The target is a sulfurtransferase from Flavobacteriales, or possibly one domain of it: MKATIIDVRTVEEFKQSSVQGSLNIPVQEIVQHAEEIKNMEGPIIFCCKSGHRSGLATDYFKGLGVDCSNGGSWLDLM

The starting binder is a nanobody (VHH): EVQLVESGGGLVRAGGSLRLSCAASLRTSSITISFMGWFRQDPGKEREFVAAISLSSDATSYPDSVKGRFTISKDNARNAVYLQMNNLKPEDTAVYYCAVLGNDSDDDDYYYYWGQGTQVTVSS

In silico complex, binder last:
Amino acid sequence: MKATIIDVRTVEEFKQSSVQGSLNIPVQEIVQHAEEIKNMEGPIIFCCKSGHRSGLATDYFKGLGVDCSNGGSWLDLM
Amino acid sequence: EVQLVESGGGLVRAGGSLRLSCAASLRTSSITISFMGWFRQDPGKEREFVAAISLSSDATSYPDSVKGRFTISKDNARNAVYLQMNNLKPEDTAVYYCAVLGNDSDDDDYYYYWGQGTQVTVSS
Repeated sequence: MKATIIDVRTVEEFKQSSVQGSLNIPVQEIVQHAEEIKNMEGPIIFCCKSGHRSGLATDYFKGLGVDCSNGGSWLDLM
Repeated sequence: EVQLVESGGGLVRAGGSLRLSCAASLRTSSITISFMGWFRQDPGKEREFVAAISLSSDATSYPDSVKGRFTISKDNARNAVYLQMNNLKPEDTAVYYCAVLGNDSDDDDYYYYWGQGTQVTVSS
């Protein structure tokens, strides 16, 4: 089962280094992308530097019925 | 470290209003709160996002279910955020949780904190 990885760090952090193939949607912009994220296939894994931003994103999208989880640090998904 | 104290919940009739408060106590001077918001949870359901405010940019965010009825605001001097809930409906009944995202300059990272919750009950 393929999972989509969404990195909720800043654009600057993502550009410096990130998981290959992951998408960058900074945590401040997740509401604007909600419909896009709800329509994605497969489970979604949110990540960030240490799991805190991705924890907020996970709580938000789980509350909207999205199949998602908190993957913690982007380093743990490489 | 951040401690969150929620208040303002209670019982109200449909159509009524409540104002929730969340005050954040910062244990160190290195933490800047950059996000404060509210979630709610019905028994047996996942938490639902209710409102957020970016303290650095003042941007606000609401899902459609509460847009136009709920307003989040902040008080920088008190490290507090408020949720004004107007035209309350029985389906707004839930435990409301305050959540914050803090940027710690000592660690150069963000930390997600949330409280114990406050009960809001809207009777028909």

The site is largely helical. It includes the target's Val27, Gln28, Val31 and Gln32, and a second stretch running from His52 and Arg53 through Leu56, Asp59 and Tyr60 to Leu64, with Lys49 and Ser50 in an adjoining loop. Residues are numbered sequentially along each chain, without an antibody numbering scheme.

Nothing here is measured: every structure and every effect on binding is predicted. Each variant is compared with the parent sequence, the best design up to that point.

## Variant 1: Asp109Leu and Tyr110Asp

Predicted affinity for the target after Asp109Leu and Tyr110Asp, both in CDR3: reduced. Leucine still touches the target's Lys49 but gives up Asp109's hydrogen bond to target Ser50 and salt bridge with target Arg53. The new Asp110 takes over the salt bridge, yet the binder shifts, and its Tyr111 leaves target His52. Neither edit can be blamed alone, and both are dropped.

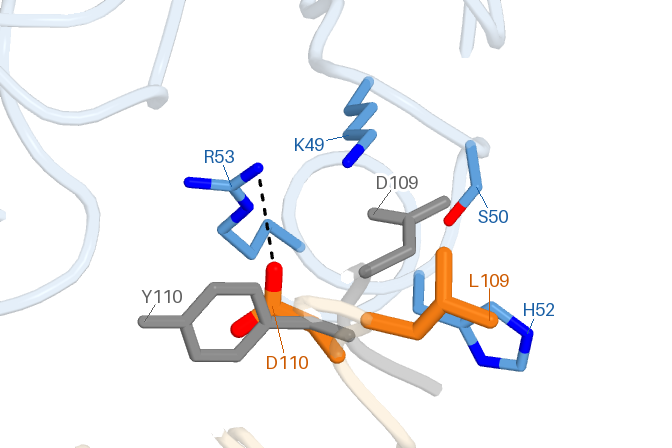
Asp109Leu and Tyr110Asp near target Lys49, Ser50, His52 and Arg53, with old side chains in gray, new ones in orange and target residues in blue. Here and below, any dashes link polar atoms that lie close in one sampled model; the description keeps to bonds found in a majority of the models.

## Variant 2: Phe35Gly

For Phe35Gly, the model expects binding to fall sharply. This CDR1 ring rests against the target's Gln28 and Leu56, and with glycine there is no reliable placement of the binder. Removing the side chain probably leaves a hydrophobic gap and may loosen the loop. Phe35 stays.

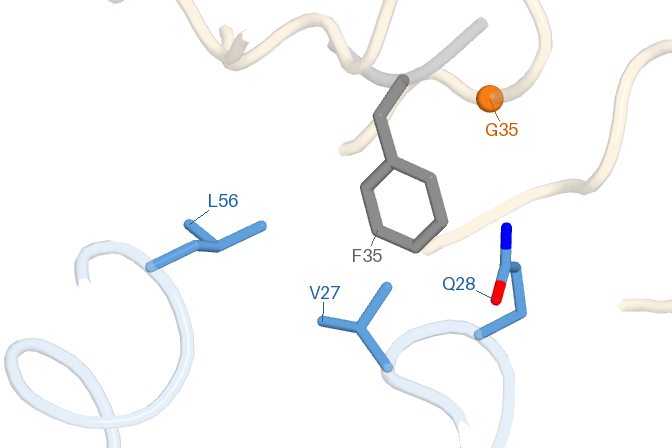
Phe35Gly beside target Val27, Gln28 and Leu56.

## Variant 3: Tyr110Arg

In the event of Tyr110Arg, affinity for the target will probably decrease greatly. The tyrosine lies against the target's Arg53, whereas the arginine variant has no dependable bound pose. Trading a ring for a positive charge beside another positive charge is a likely cause. The edit is discarded.

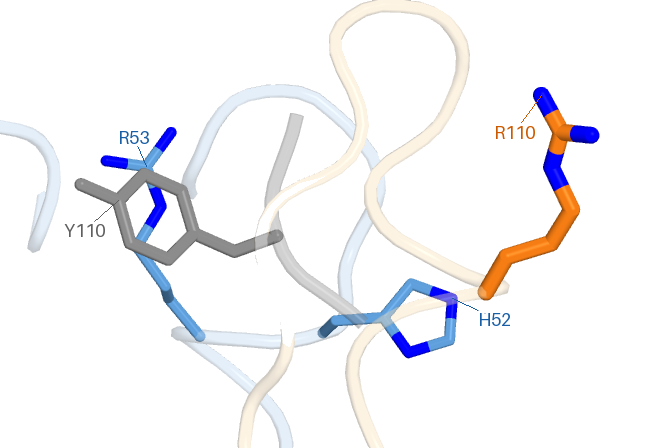
Tyr110Arg laid onto the parent's pose, with target His52 and Arg53.

## Variant 4: Ala52Val

Owing to Ala52Val, the modelled complex strengthens. This CDR2 alanine makes no lasting contact, but valine reaches the target's Tyr60. The binder's Phe35 also gains target Val27, and its framework Phe49 gains target Gly63 and Leu64. Binder Glu46 loses target Lys62, and binder Arg47 loses a backbone hydrogen bond to target Gly63. The added nonpolar packing seems to outweigh these losses, and Val52 joins the parent sequence.

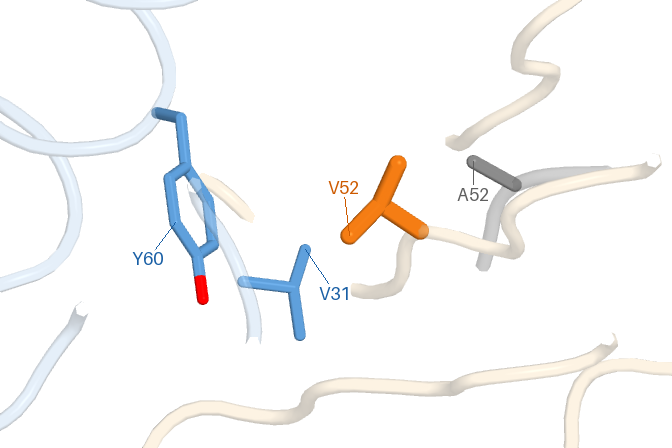
Ala52Val with target Val31 and Tyr60.

## Variant 5: Ser57Gly and Thr60Leu

Predicted affinity after the CDR2 edits Ser57Gly and Thr60Leu: improved. Serine only grazes the target's Gln32, and glycine has no consistent contact. Leucine, like the threonine before it, just brushes target Val31. These contacts do not explain the gain, nor can it be assigned to either edit. Both are carried forward.

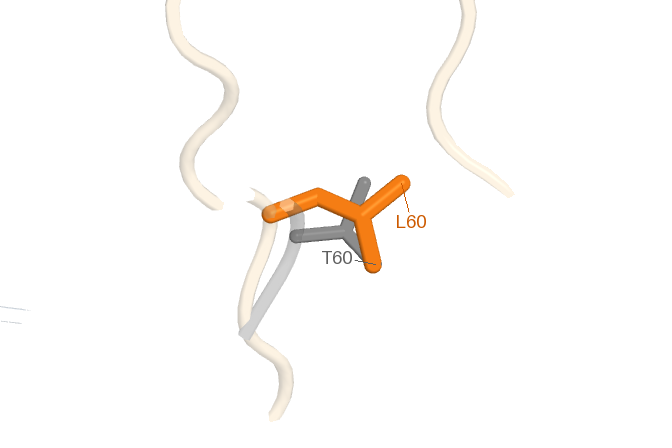
Thr60Leu, with no target residue near enough to be drawn.

## Variant 6: Tyr110Arg

For Tyr110Arg, now in the updated parent sequence, the model expects binding to fall steeply. Here Tyr110 hydrogen-bonds to the target's Gln28 as well as lying against target Arg53. Arginine again leaves the binder without a credible pose, so the CDR2 edits do not make it tolerable. Tyrosine is kept.

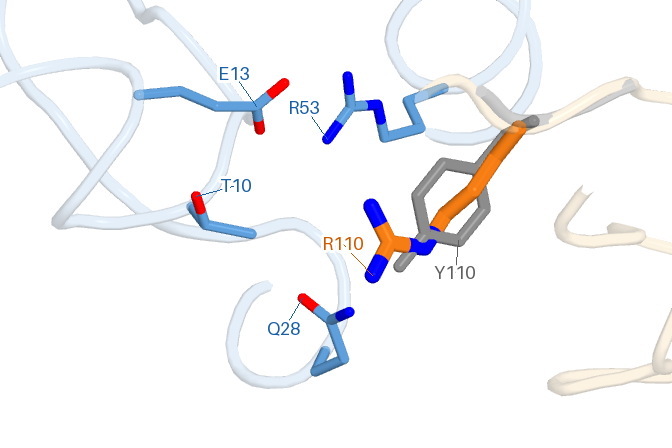
Tyr110Arg among target Thr10, Glu13, Gln28 and Arg53.

## Variant 7: Tyr112Leu

With Tyr112Leu, affinity will probably decrease. This CDR3 tyrosine spans the target's His52, Gly55, Leu56 and Asp59, hydrogen-bonding to Asp59 and, through its backbone, to His52. Leucine keeps the backbone bond and the packing on His52 and Leu56, but loses Gly55 and Asp59. It appears too short, and it has no hydroxyl. A new contact between binder Phe39 and target Leu56 does not make up the difference, so Tyr112 remains.

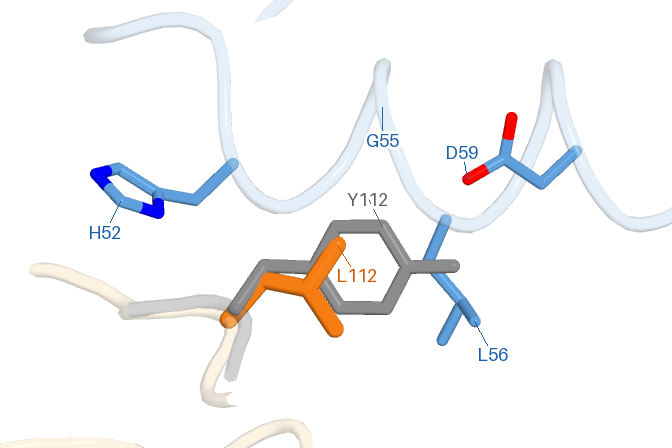
Tyr112Leu against target His52, Gly55, Leu56 and Asp59.

## Variant 8: Tyr110Gln

Owing to Tyr110Gln, the predicted complex weakens considerably. Glutamine still touches the target's Arg53, but the hydrogen bond to target Gln28 disappears, and binder Leu101 loses target His52. Since glutamine is neutral, charge repulsion cannot be the only way to upset this position. The missing ring or the missing bond could be responsible. The edit is dropped.

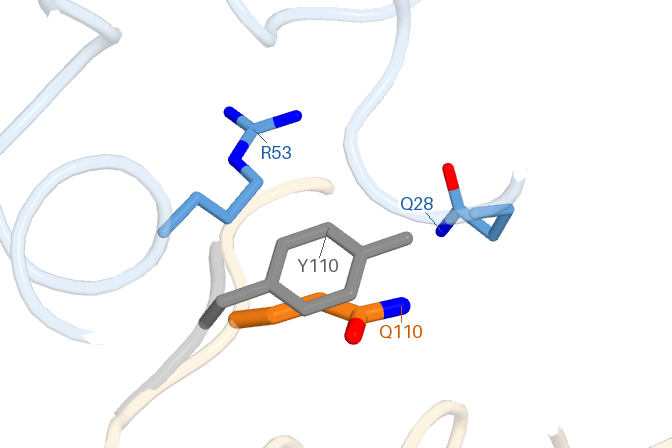
Tyr110Gln with target Gln28 and Arg53.

## Variant 9: Tyr111Ala and Tyr112Met

Predicted affinity after Tyr111Ala and Tyr112Met: greatly reduced. Both tyrosines normally rest on the target's His52, and Tyr112 continues along the helix to target Asp59. Without them, the model cannot place the binder with confidence. Losing two neighbouring rings probably removes much of CDR3's grip, though their shares cannot be separated. Neither edit is kept.

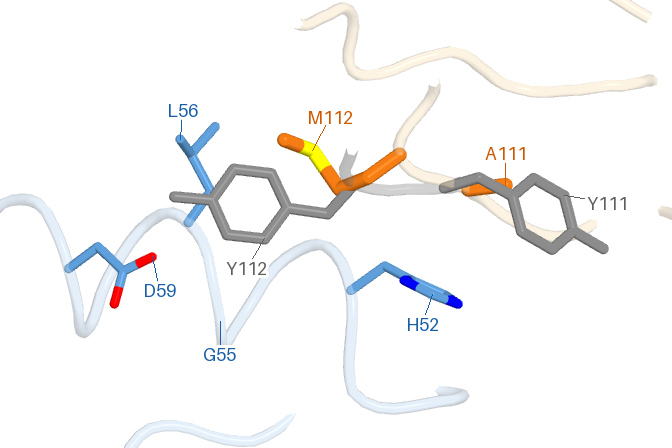
Tyr111Ala and Tyr112Met near target His52, Gly55, Leu56 and Asp59.

## Variant 10: Tyr110Phe

For Tyr110Phe, the model expects binding to hold roughly level. Phenylalanine stays against the target's Arg53 but cannot hydrogen-bond to target Gln28. Glutamine loses the same bond and fares far worse, which suggests that the ring is what matters: an aromatic face can pair favorably with arginine's flat, charged end. With no gain, the parent sequence keeps tyrosine.

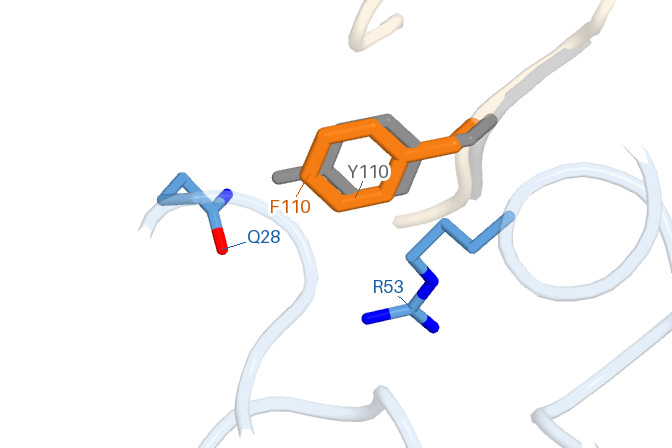
Tyr110Phe alongside target Gln28 and Arg53.

## Variant 11: Tyr112Trp

In the event of Tyr112Trp, affinity will probably decrease by a large margin. Tyrosine's fit from target His52 to Asp59 gives way to no trustworthy pose at all. Being aromatic is apparently not enough here. The wider indole may crowd the helix, and it cannot reproduce tyrosine's hydroxyl. The edit is rejected.

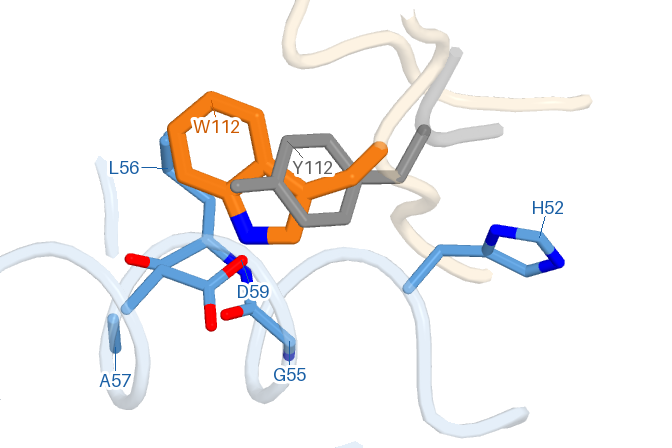
Tyr112Trp laid onto the parent's pose, with target His52, Gly55, Leu56, Ala57 and Asp59.

## Variant 12: Ala59Leu and Tyr111Thr

With Ala59Leu and Tyr111Thr together, the modelled complex weakens markedly. In CDR2, alanine touches the target's Val31, while leucine meets target Gln32 instead. In CDR3, threonine scarcely reaches target His52, which binder Leu101 also loses. Poorer cover of that histidine is a plausible cause, but the leucine may contribute. Both edits are discarded.

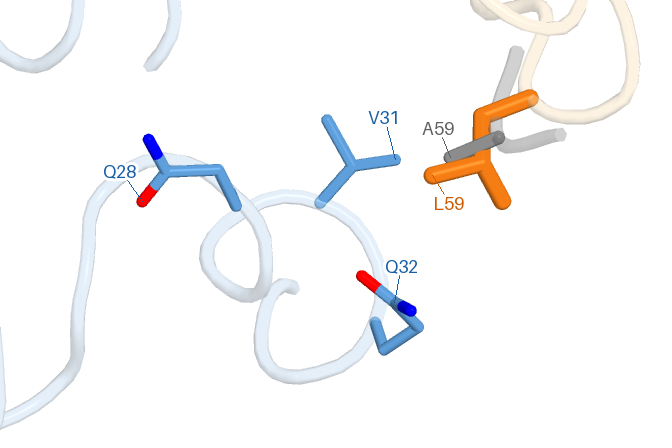
Ala59Leu near target Gln28, Val31 and Gln32.

## Variant 13: Gly102Ala

Predicted affinity after Gly102Ala: improved. Neither residue at this CDR3 position keeps contact with the target, so the contacts offer no explanation. Alanine allows fewer backbone conformations than glycine and might steady the loop, but that is conjecture. Ala102 enters the parent sequence.

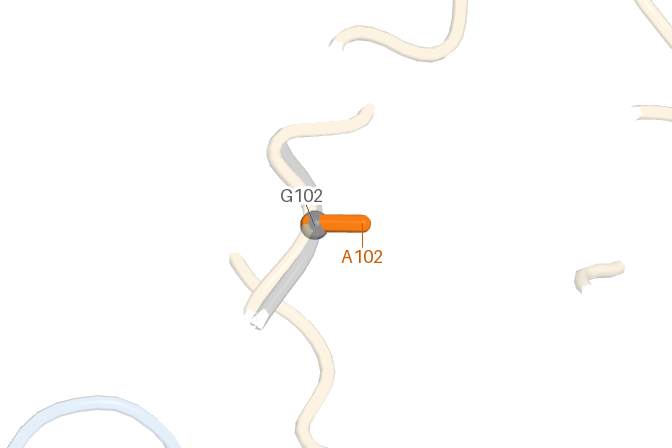
Gly102Ala, with no target residue close enough to appear.

## Variant 14: Leu101Met

For Leu101Met, the model expects binding to fall substantially. This CDR3 leucine now nestles among the target's Val27, His52, Arg53 and Leu56. Methionine retains only Arg53 and Leu56. Both side chains are hydrophobic, so shape is the likely difference, with branched leucine filling the space better than a slender, flexible chain. Leu101 stays.

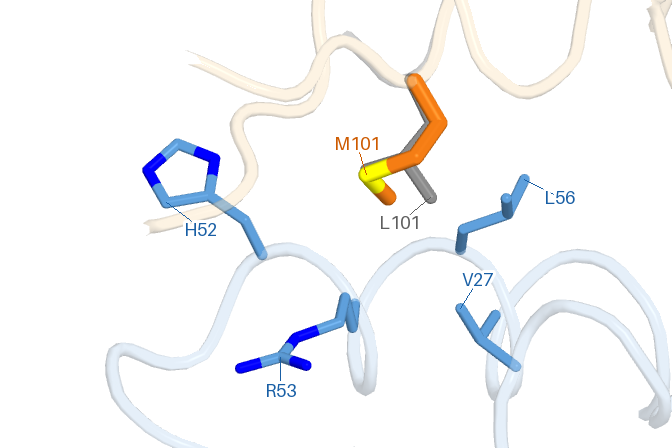
Leu101Met among target Val27, His52, Arg53 and Leu56.

## Variant 15: Ser34Thr and Tyr110Arg

Given Ser34Thr and Tyr110Arg, affinity will probably decrease sharply. In CDR1, serine's faint contact with the target's Gln28 fades with threonine. Arg110 loses tyrosine's hydrogen bond to that glutamine and brings its positive charge close to target Arg53, while binder Leu101 comes off target His52. Arginine is very costly on its own, so this variant says little about threonine. Neither edit is retained.

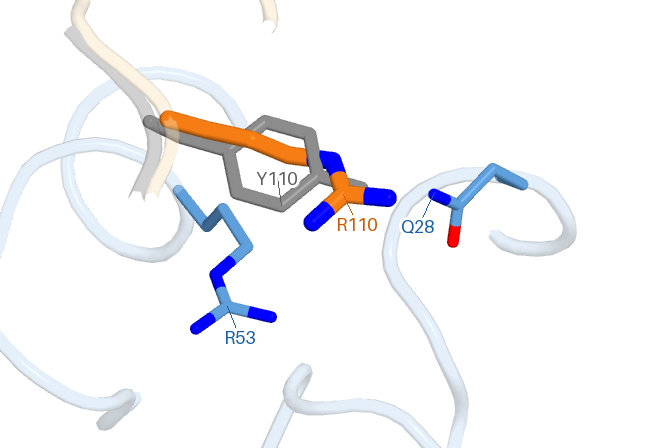
Tyr110Arg next to target Gln28 and Arg53.

## Variant 16: Tyr111Leu and Tyr112Gln

Owing to Tyr111Leu and Tyr112Gln, the computed complex weakens greatly. Leu111 still touches the target's His52. Gln112 keeps the backbone bond and packing there, along with target Leu56, but loses target Gly55 and Asp59. Binder Phe35 also leaves target Gln28 and Leu56, and new contacts from binder Ser34, Phe39 and Val52 do not compensate. The two rings may help seat the whole binder, and both are kept.

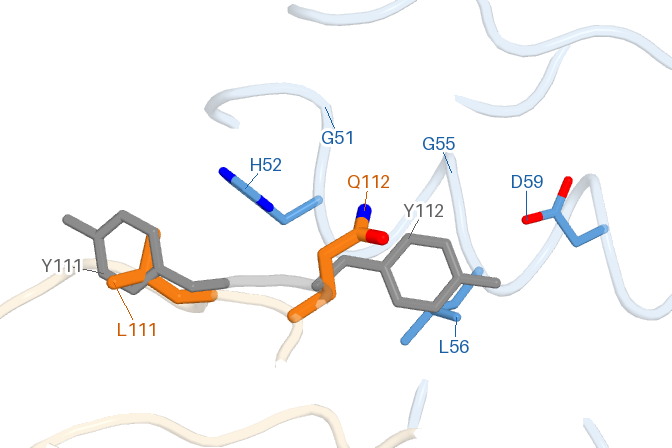
Tyr111Leu and Tyr112Gln with target Gly51, His52, Gly55, Leu56 and Asp59.

## Variant 17: Leu101Asp

Predicted affinity after Leu101Asp: much reduced. Leucine's contacts with the target's Val27, His52, Arg53 and Leu56 give way to an uncertain pose. Although Arg53 is nearby, a short, charged side chain is probably costly to bury beside valine and leucine. The parent sequence is unchanged.

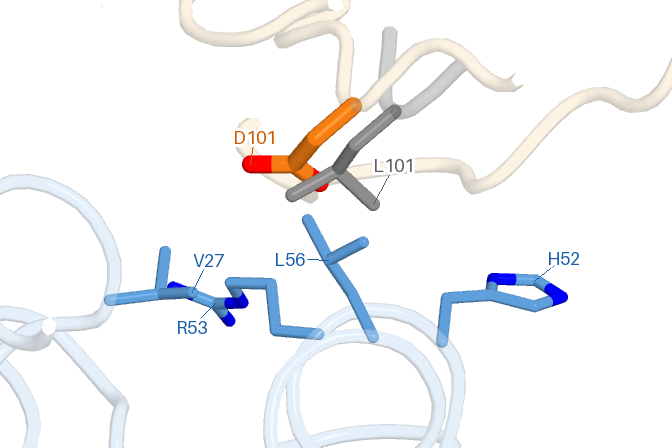
Leu101Asp amid target Val27, His52, Arg53 and Leu56.

## Variant 18: Ser34Val

For Ser34Val, the model expects binding to rise. Serine hardly reaches the target's Gln28, whereas valine packs against it, and the neighbouring binder Phe35 gains target Val31. A little more nonpolar bulk seems to tighten this edge of CDR1. The edit is kept.

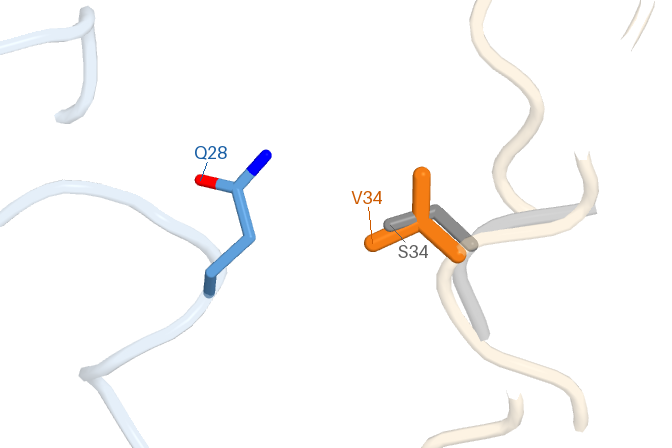
Ser34Val beside target Gln28.

## The resulting design

The best design carries Ser34Val, Ala52Val, Ser57Gly, Thr60Leu and Gly102Ala. It is predicted to bind far better than the starting nanobody, with a confidently modelled interface.

Its sequence is: EVQLVESGGGLVRAGGSLRLSCAASLRTSSITIVFMGWFRQDPGKEREFVAVISLSGDALSYPDSVKGRFTISKDNARNAVYLQMNNLKPEDTAVYYCAVLANDSDDDDYYYYWGQGTQVTVSS

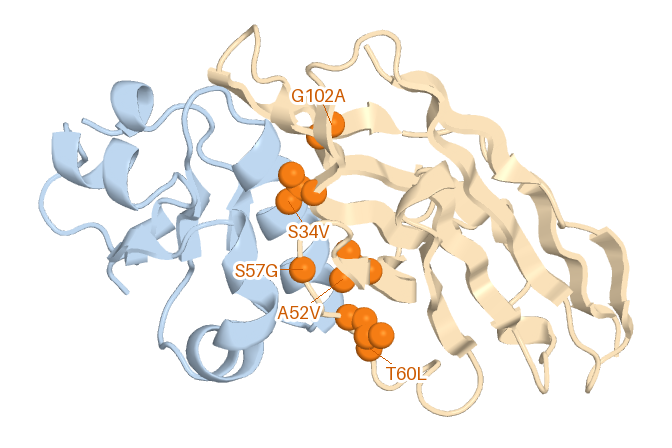
The whole final complex, with the target in pale blue, the binder in pale orange and side chains that differ from the start as orange spheres.

The predictions favor a binder whose CDR3 fits closely around the target's His52, Arg53 and Leu56. Binder position 101 prefers leucine, and position 112 prefers tyrosine, which reaches target Asp59. Position 110 needs an aromatic ring against target Arg53, with the hydroxyl optional. Binder Tyr111 on target His52, and binder Asp109 bonding to target Ser50 and Arg53, look worth keeping, although they are only ever changed alongside other edits.

Outside CDR3, the predictions favor Phe35 against the target's Val27, Gln28, Val31 and Leu56, plus valines at binder positions 34 and 52, against target Gln28 and Tyr60 respectively. Framework Phe39 and Phe49 cover the far end of the site, though neither is varied. Ala102 and the Gly57 and Leu60 pair are favored for reasons the contacts do not reveal.

The edits to avoid, on these predictions, are glycine at binder position 35, methionine or aspartate at 101, arginine or glutamine at 110, and either shrinking or enlarging the tyrosine at 112.